# An antibody Fv against a YCII-related domain

The starting design is an antibody Fv set against a YCII-related domain-containing protein from a Rhodospirillaceae bacterium. All structures and outcomes described here are predictions from models, with no experimental test behind them.

Target: MPKFEAAIYNSRARDAKIGGQQPSGISADWANVRFVEVEAMNENMALIKLDQDYPKKDGYVVEEITPV

Starting design: VH: EVQLVESGGGLMRPGGSLKLSCAASGFSILFTGMSWVRQTPEKRLEWVAYINYDGSEKYYADTEKGRFTISRDNAKNTLYLQLSSLKIEDTAMYYCVRLPLSPYRKSYWGQGTSVTVSS VL: DIKMTQSPSSMYASLGERVTFTCKASQDVLDRLSWFQQRPGKSPKTLIYRATNLEDGVPSRFSGSGSGQDYSLTISSLEYEDMGVYFCLQTFRRPSTFGGGTKLELK

Backbone model:
Amino acid sequence: MPKFEAAIYNSRARDAKIGGQQPSGISADWANVRFVEVEAMNENMALIKLDQDYPKKDGYVVEEITPV
Amino acid sequence: EVQLVESGGGLMRPGGSLKLSCAASGFSILFTGMSWVRQTPEKRLEWVAYINYDGSEKYYADTEKGRFTISRDNAKNTLYLQLSSLKIEDTAMYYCVRLPLSPYRKSYWGQGTSVTVSS
Amino acid sequence: DIKMTQSPSSMYASLGERVTFTCKASQDVLDRLSWFQQRPGKSPKTLIYRATNLEDGVPSRFSGSGSGQDYSLTISSLEYEDMGVYFCLQTFRRPSTFGGGTKLELK
Repeated sequence: MPKFEAAIYNSRARDAKIGGQQPSGISADWANVRFVEVEAMNENMALIKLDQDYPKKDGYVVEEITPV
Repeated sequence: EVQLVESGGGLMRPGGSLKLSCAASGFSILFTGMSWVRQTPEKRLEWVAYINYDGSEKYYADTEKGRFTISRDNAKNTLYLQLSSLKIEDTAMYYCVRLPLSPYRKSYWGQGTSVTVSS
Repeated sequence: DIKMTQSPSSMYASLGERVTFTCKASQDVLDRLSWFQQRPGKSPKTLIYRATNLEDGVPSRFSGSGSGQDYSLTISSLEYEDMGVYFCLQTFRRPSTFGGGTKLELK
């Protein structure tokens, strides 16, 4: 199974950090990009898996995805 | 060999429109964000627009809000910037840029395309 | 917008000298800070990404440091080809913003 690295941050955490506040319900660590490994057949399948674990509706943003 | 080649610049009057293109070769623009950056005649660098990997998110500098549109055609490996309602202060060299976060990807800057707006 | 202030705006330096440029952000940018070099007549070139990471192919005499609001670029021993203008960029908050640049000239 191919491996990918996704650069992910949480926009609510980042917006809170910019505003000098603590984010509600999300770790402040997500204000900066973190790298997440995912196994999938291709990048599109990796993005589907990432949305399950890091949903856009909860503020997560995938900035890029790179084969590793 | 990796290249980003911008085109579509030229001389325009205020109020005019141009569409800039950026053809990528030697690498794919898929799955990474792309930006347009301009350099003014005073040599200041200004970030103009960003588009994420699939075009679902687009961000613009406040000075261009509502006048410029960034887009991508991933099948053609090409980035676009539609400039509308041009002003004299839009005069600059426009660069197509990829600035990835991962050590497995490299940063690339194009050679630039010149836009001059004068009456 | 996050304002990026570079210091000094210009400097003169001798070959072999240790040179440091600074870049101050108006708020914490969480290391989302890049450094670029622009040689006369050329496009900008990335030197440092994410505050401290040297771009592949950039000489090891270049290094980045800092965190939070205060970042620095250092050239450990100046070479002739290092003349040009140096820019910082934050990519933490949209819109991304550049510093005003530091022009480095041979003394």

Numbering runs sequentially along each chain, without an antibody scheme. Heavy CDR-H3 lies along the target strand that carries Glu63, Glu64, Ile65 and Thr66, while CDR-H1 and CDR-H2 reach a helix at target Leu47. The light chain meets helical target residues Arg14, Lys17 and Ile18, along with Asn32 and Phe35.

Each candidate is built on the best design so far, called the template, and compared with it. Replacements come in pairs, so their individual effects are usually uncertain.

## The flanking loops

The first candidate combines light R32I and R50Y. Light Arg32 forms a salt bridge with target Glu63, close to the like charge of target Arg14, and light Arg50 rests against target Phe35. Predicted affinity following these replacements turns out far lower, and no reliable binding arrangement emerges. Isoleucine cannot form the salt bridge, which may matter more than relieving the repulsion.

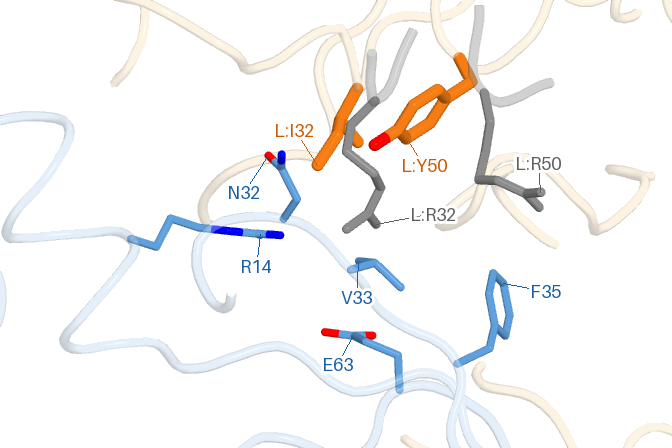
Light R32I and R50Y near target Arg14, Phe35 and Glu63, with old side chains gray, new ones orange and target residues blue. Each close-up shows one of several predicted models, with close polar atoms joined by dashes; the discussion ignores those that don't recur across predictions.

Heavy E57Y comes with light R93L. Heavy Glu57 has no stable partner, while light Arg93 lies against target Ile18. The substitutions are roughly neutral with respect to modelled affinity, so the template stays. Heavy Tyr57 reaches target Tyr9 and Val61, and CDR-H2 gains hydrogen bonds, but light Leu93 finds no lasting contact and light Leu30 slips from target Lys17 and Ala31. Gains and losses may cancel.

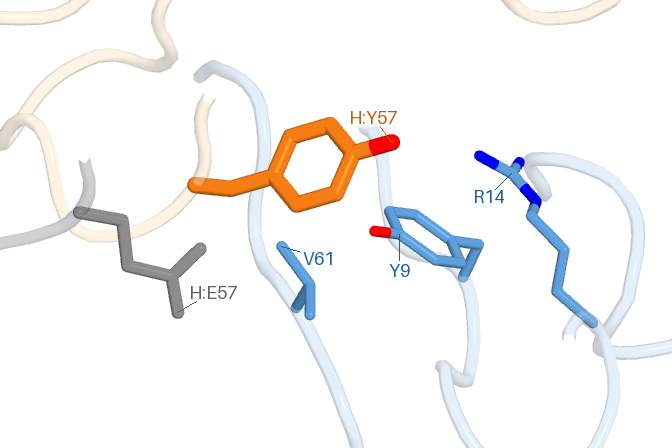
Heavy E57Y with target Tyr9, Arg14 and Val61.

## CDR-H3 and the target's strands

Consider heavy L101N with light T91W. Heavy Leu101 nestles against target Val33, Phe35 and Glu63, its backbone hydrogen-bonded to target Glu64; light Thr91 only grazes target Arg14. Relative to the template, expected affinity is sharply lowered, and the Fv has no dependable placement. Asparagine probably suits this largely nonpolar patch poorly, though the bulky tryptophan could also interfere.

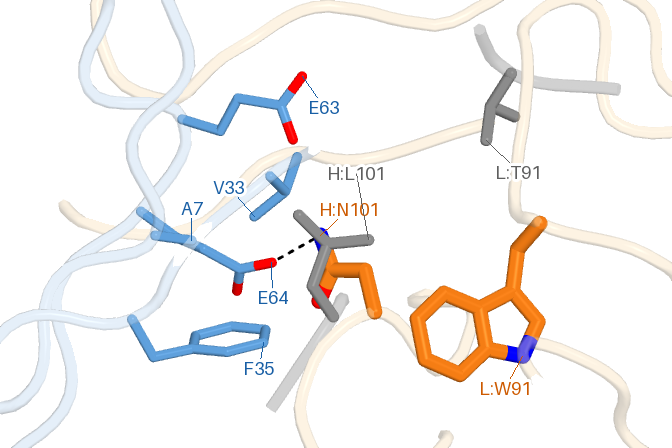
Heavy L101N and light T91W with target Val33, Phe35, Glu63 and Glu64.

Heavy P100Y and S102H flank that leucine. Pro100 brushes target Glu64, while Ser102 hydrogen-bonds to target Glu5 and, through its backbone, to Glu64. The predicted affinity class is severely compromised, with the complex left ill-defined. Two large rings may crowd a loop that runs close to the strand.

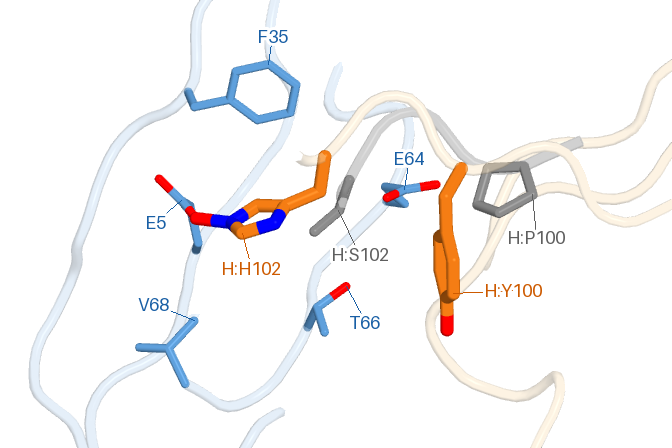
Heavy P100Y and S102H with target Glu5, Phe35 and Glu64.

Heavy Y53D removes a ring that leans on target Leu47, and heavy L101F alters the leucine beside target Val33 and Phe35. Computed affinity turns out much lower, and the model cannot settle on an orientation. Aspartate is a poor partner for leucine, and phenylalanine, although hydrophobic, may have the wrong shape for its site.

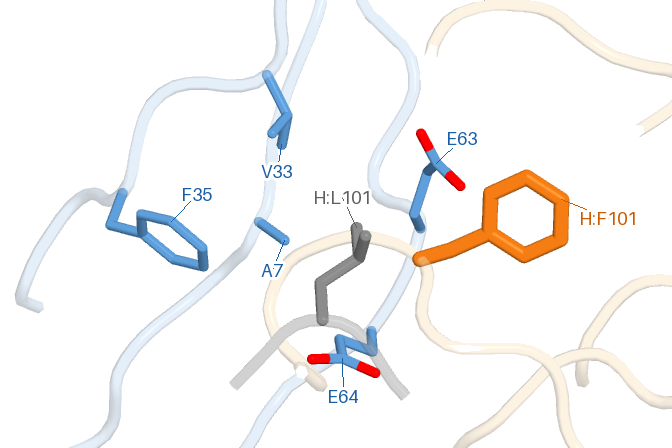
Heavy L101F, overlaid on the template's pose, with target Val33, Phe35 and Glu63.

Heavy L101P changes the same strand-bound leucine, alongside light L30I. Light Leu30 touches target Lys17, Ala31 and Asn32, with a backbone hydrogen bond to Asn32. The substitutions greatly reduce predicted affinity and leave the docking uncertain. Proline lacks an amide hydrogen and isoleucine branches near the main chain, so either could disturb a backbone contact.

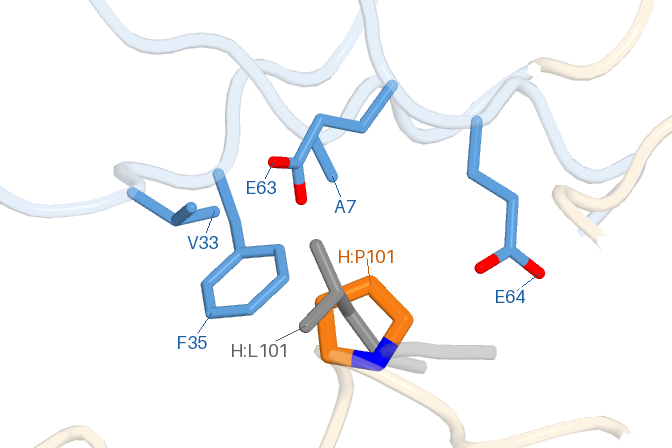
Heavy L101P with target Val33, Phe35 and Glu64.

## The target's helices and their surroundings

Consider heavy Y50D with light F92L. Heavy Tyr50 skims target Glu63; light Phe92 covers target Arg14 and Ile18 and makes a backbone hydrogen bond to Arg14. Modelled affinity falls far below the template's, and no convincing complex forms. Aspartate may be repelled by target Glu63, while leucine offers the helix less surface than a ring.

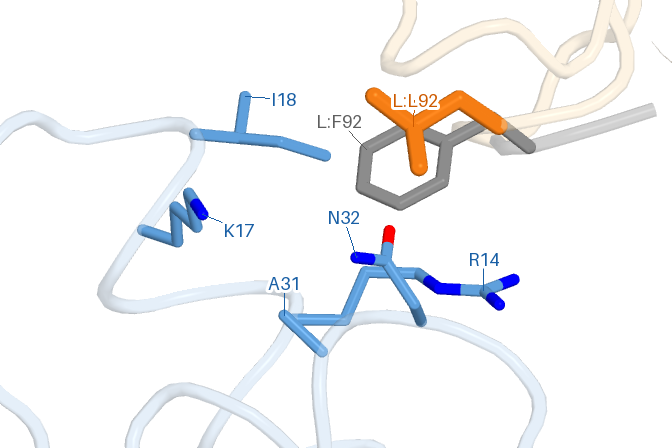
Light F92L with target Arg14, Lys17 and Ile18.

Heavy Y53M and light R93W replace residues that rest on target Leu47 and Ile18, respectively. The expected affinity class is essentially unaltered, and the template is retained. Both new side chains keep those partners, suggesting that these contacts depend more on nonpolar surface than on a hydroxyl or a charge.

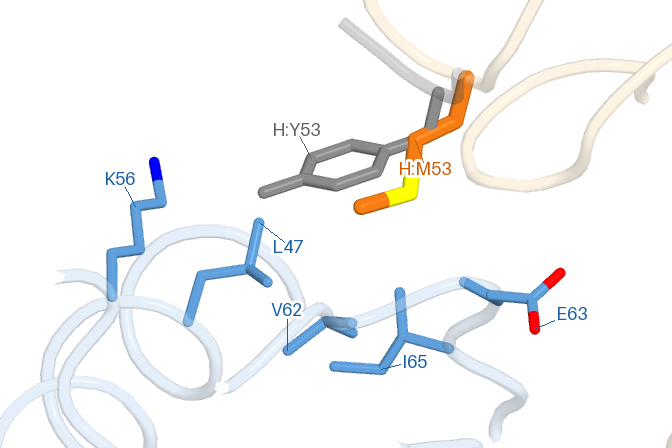
Heavy Y53M with target Leu47, Val62 and Ile65.

## Along the strand from Val61 to Thr66

Heavy E57I is paired with heavy P100A. Glu57 lacks a consistent contact, and Pro100 sits at the fringe of target Glu64. Predicted affinity turns out far higher, and this candidate becomes the template.

Heavy Ile57 only grazes target Val61, and Ala100 only grazes Glu64. Elsewhere, heavy Tyr53, Leu101 and Arg105 gain contacts with target Val62, Ala7 and Glu64, respectively. Heavy Leu101 leaves target Val33, light Phe92 loses its hydrogen bond, and light Arg94 moves away from the like-charged target Arg14. The new residues' own contacts do not explain so large a gain. Alanine may let CDR-H3 settle better, and losing a glutamate near an acidic strand may help, although the E57Y pair brought no net benefit.

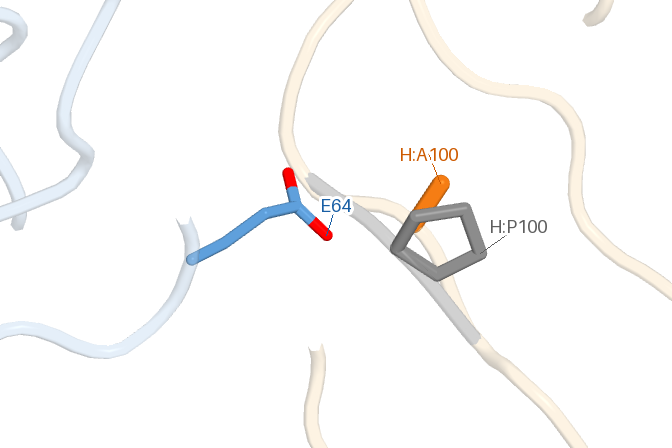
Heavy P100A beside target Glu64.

Heavy F31N accompanies heavy L99K. Phe31 lies against target Glu43, Asn44, Leu47 and Ile65 and pairs backbone to backbone with Ile65; Leu99 has marginal contact with target Glu64. The substitutions strongly reduce computed affinity, and the binding mode becomes uncertain. Losing the ring's hydrophobic cover is a plausible cause, and lysine may also unsettle the base of CDR-H3.

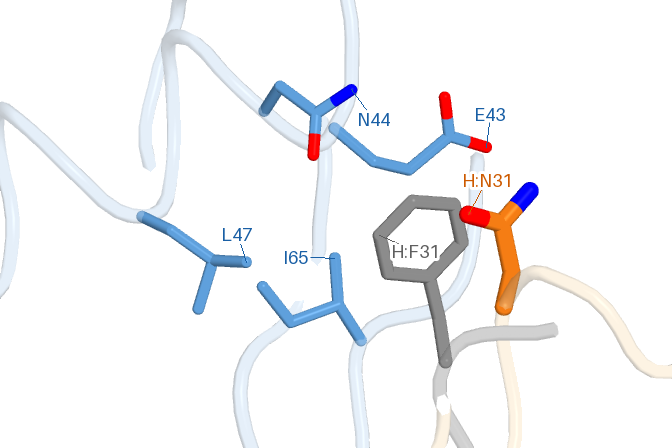
Heavy F31N, overlaid on the template's pose, with target Glu43, Leu47 and Ile65.

Consider heavy R105T with light R32S. Heavy Arg105 stretches over target Glu64 and Thr66, hydrogen-bonding to Thr66 and the Ile65 backbone, while light Arg32 pairs with target Glu63. Relative to the template, predicted affinity is greatly lowered. Heavy Thr105 still touches target Thr66 and hydrogen-bonds to Glu64, but the arginine's bonds and the light-chain salt bridge are gone. Short neutral residues seem to lack the reach and charge this acidic strand favors.

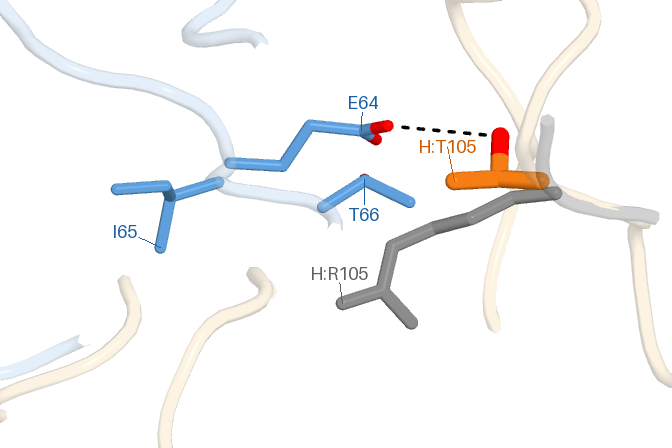
Heavy R105T with target Glu64, Ile65 and Thr66.

## The sheet around Glu5 and Phe35

Heavy S102Y replaces the serine bonded to target Glu5 and Glu64, and light R50K replaces the arginine against target Phe35. The modelled affinity class is badly compromised, with no trustworthy fit. A rigid ring may again crowd heavy position 102, and lysine keeps the charge but lacks arginine's flat guanidinium group.

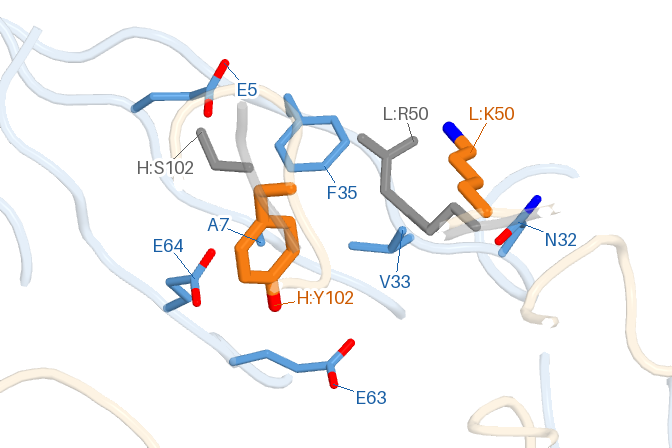
Heavy S102Y and light R50K, overlaid on the template's pose, with target Glu5, Phe35 and Glu64.

Heavy S102G strips the side chain from that hydrogen-bonding serine, while light L30P alters the leucine beside target Lys17, Ala31 and Asn32. Expected affinity turns out far lower. Heavy Gly102 merely brushes target Glu5 and Phe35, light Pro30 holds no stable contact, and heavy Leu101 loses its backbone bond to target Glu64. New contacts at target Val61 and Tyr9 apparently cannot make up for the lost hydrogen bonds.

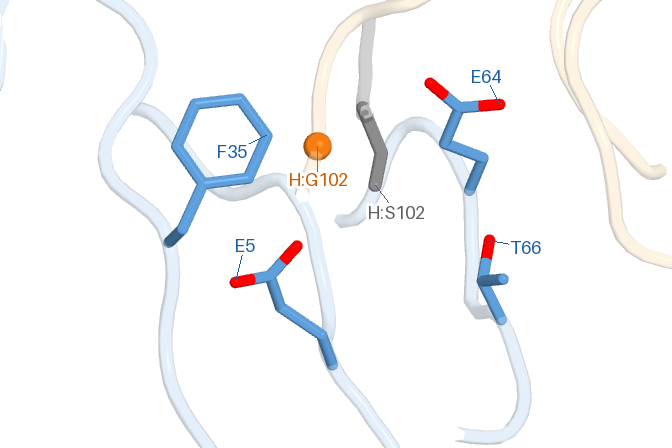
Heavy S102G with target Glu5, Phe35 and Glu64.

Heavy N52L is combined with heavy Y104R. Asn52 has no regular partner, and Tyr104 lies across target Glu5, Thr66 and Val68. The substitutions enhance predicted affinity, and both pass into the template. Heavy Arg104 keeps the contacts with target Thr66 and Val68 and adds a salt bridge to Glu5, while heavy Leu52 and Ile57 close on target Val61. Charge pairing and hydrophobic contact may both contribute, outweighing a lost hydrogen bond from heavy Thr32 to target Glu64.

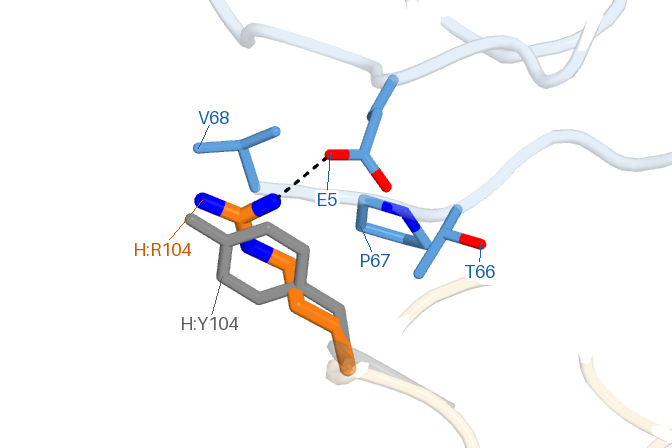
Heavy Y104R with target Glu5, Thr66 and Val68.

Consider heavy Y53R with heavy S102Q. Tyr53 now touches target Leu47 and Val62, and Ser102 still bonds to target Glu5 and Glu64. Relative to the template, computed affinity is lowered. Heavy Arg53 keeps its neighbors and bonds to the target Val62 backbone, but approaches the positive target Lys56. Heavy Gln102 makes broader contacts than serine, yet heavy Leu101 loses target Phe35 and heavy Arg104 loses its salt bridge. The added contacts probably come at the expense of better ones.

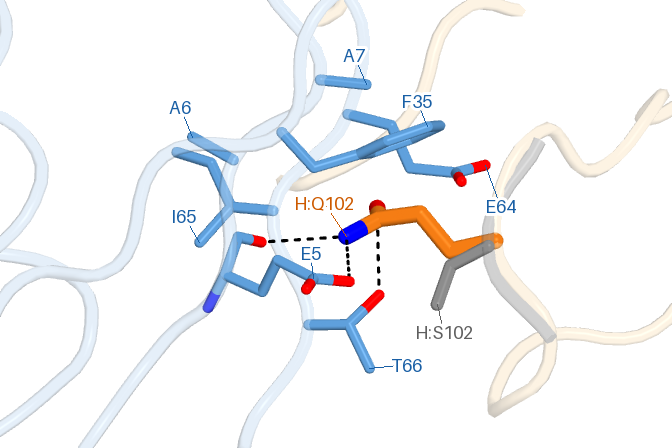
Heavy S102Q with target Glu5, Ala7, Phe35 and Glu64.

## Contacts spanning the heavy and light chains

Heavy L101W enlarges the leucine against target Ala7, Phe35 and Glu63, and light R93W replaces the arginine on target Ile18. The predicted affinity class is heavily compromised. Heavy Trp101 touches more of the sheet and light Trp93 keeps its partner, but heavy Ser102 loses its backbone bond to target Glu64, and light Asp28 its salt bridge to target Lys17. Since R93W appeared in an earlier neutral pair, bulk at heavy position 101 is the likelier cause.

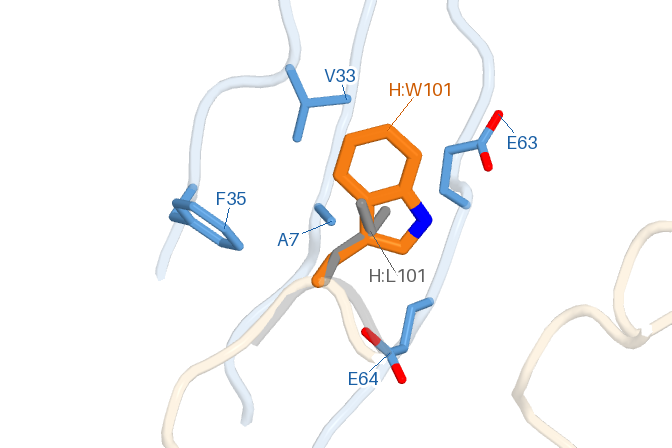
Heavy L101W with target Ala7, Val33, Phe35 and Glu63.

Heavy D54F changes a residue just within reach of target Lys56, and light L30H changes the leucine on target Lys17, Ala31 and Asn32. Modelled affinity turns out much lower. Heavy Phe54 finds target Leu47, but heavy Leu52 and Ile57 withdraw from target Val61. Light His30 keeps only the backbone bond to target Asn32. Both chains appear to give up useful nonpolar contact.

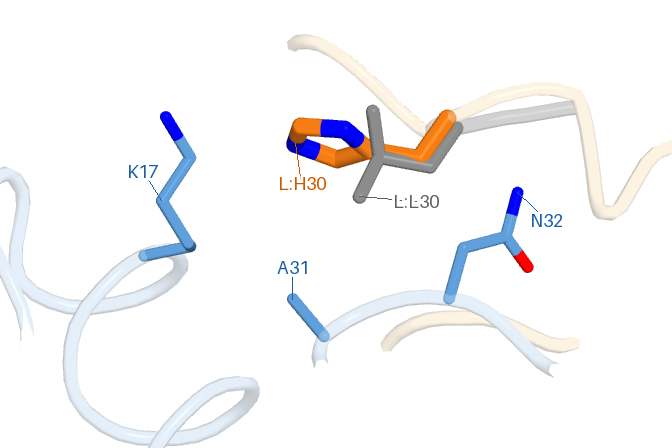
Light L30H with target Lys17, Ala31 and Asn32.

Heavy L101F returns, with heavy R104K. Leu101 sits on target Ala7, Phe35 and Glu63, while Arg104 pairs with target Glu5 and covers Thr66 and Val68. The substitutions steeply reduce expected affinity. Heavy Phe101 retains just its backbone bond to target Glu64, and heavy Lys104 touches only target Val68. Matching hydrophobicity or charge seems insufficient when the shape changes.

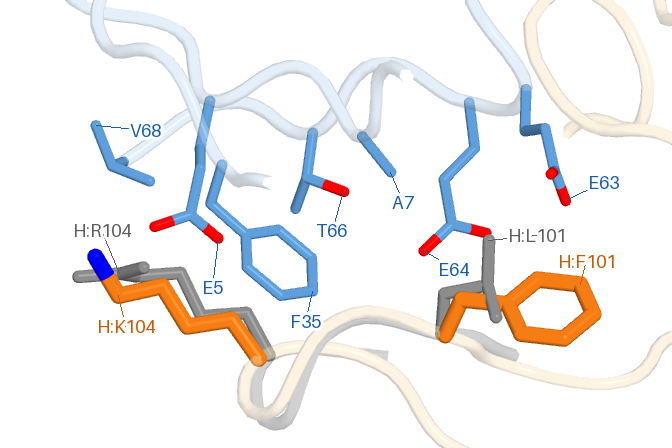
Heavy L101F and R104K with target Glu5, Ala7, Phe35 and Val68.

## What the target asks of a binder

The best design carries heavy N52L, E57I, P100A and Y104R, with the light chain unchanged. Its interface is modelled with confidence, and it is predicted to bind far better than the start.

Final design: VH: EVQLVESGGGLMRPGGSLKLSCAASGFSILFTGMSWVRQTPEKRLEWVAYILYDGSIKYYADTEKGRFTISRDNAKNTLYLQLSSLKIEDTAMYYCVRLALSPRRKSYWGQGTSVTVSS VL: DIKMTQSPSSMYASLGERVTFTCKASQDVLDRLSWFQQRPGKSPKTLIYRATNLEDGVPSRFSGSGSGQDYSLTISSLEYEDMGVYFCLQTFRRPSTFGGGTKLELK

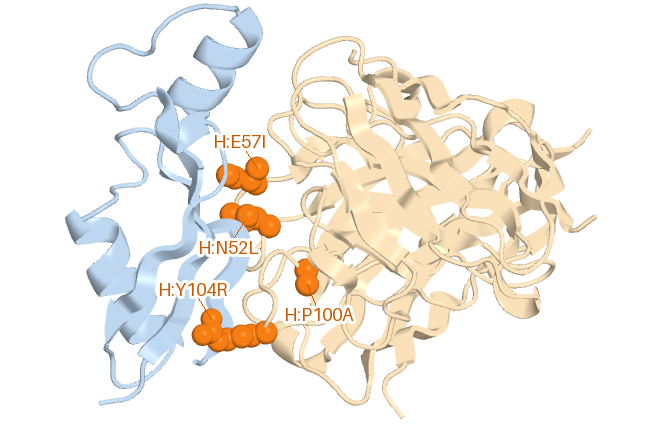
The final complex, with the target pale blue, the binder pale orange and side chains that differ from the start as orange spheres.

The predictions favor a close fit along the target strand from Val61 to Thr66. Heavy Leu101 supplies a medium-sized aliphatic side chain against target Ala7 and Phe35, and heavy Ser102 a small hydrogen-bonding one for target Glu5. Both hold target Glu64 through their backbones, with a small alanine preceding them. Arginines at heavy 104, heavy 105 and light 32 suit the acidic surface of target Glu5, Glu64 and Glu63.

Around this core, the models favor nonpolar cover: heavy Phe31 and Tyr53 at target Leu47, heavy Leu52 and Ile57 at target Val61, and light Leu30 and Phe92 near target Lys17. Light Asp28 pairs with that lysine, and light Arg50 rests on target Phe35. Heavy 53 appears to accept methionine, and light 93 seems tolerant.

With the caution that every replacement had a partner, the predictions argue against rings at heavy 101 or 102, polar residues at heavy 31 or 101, changes to light Leu30, and shortening the strand-facing arginines. Extra contacts appear worthwhile only when the existing backbone bonds and salt bridges are largely preserved.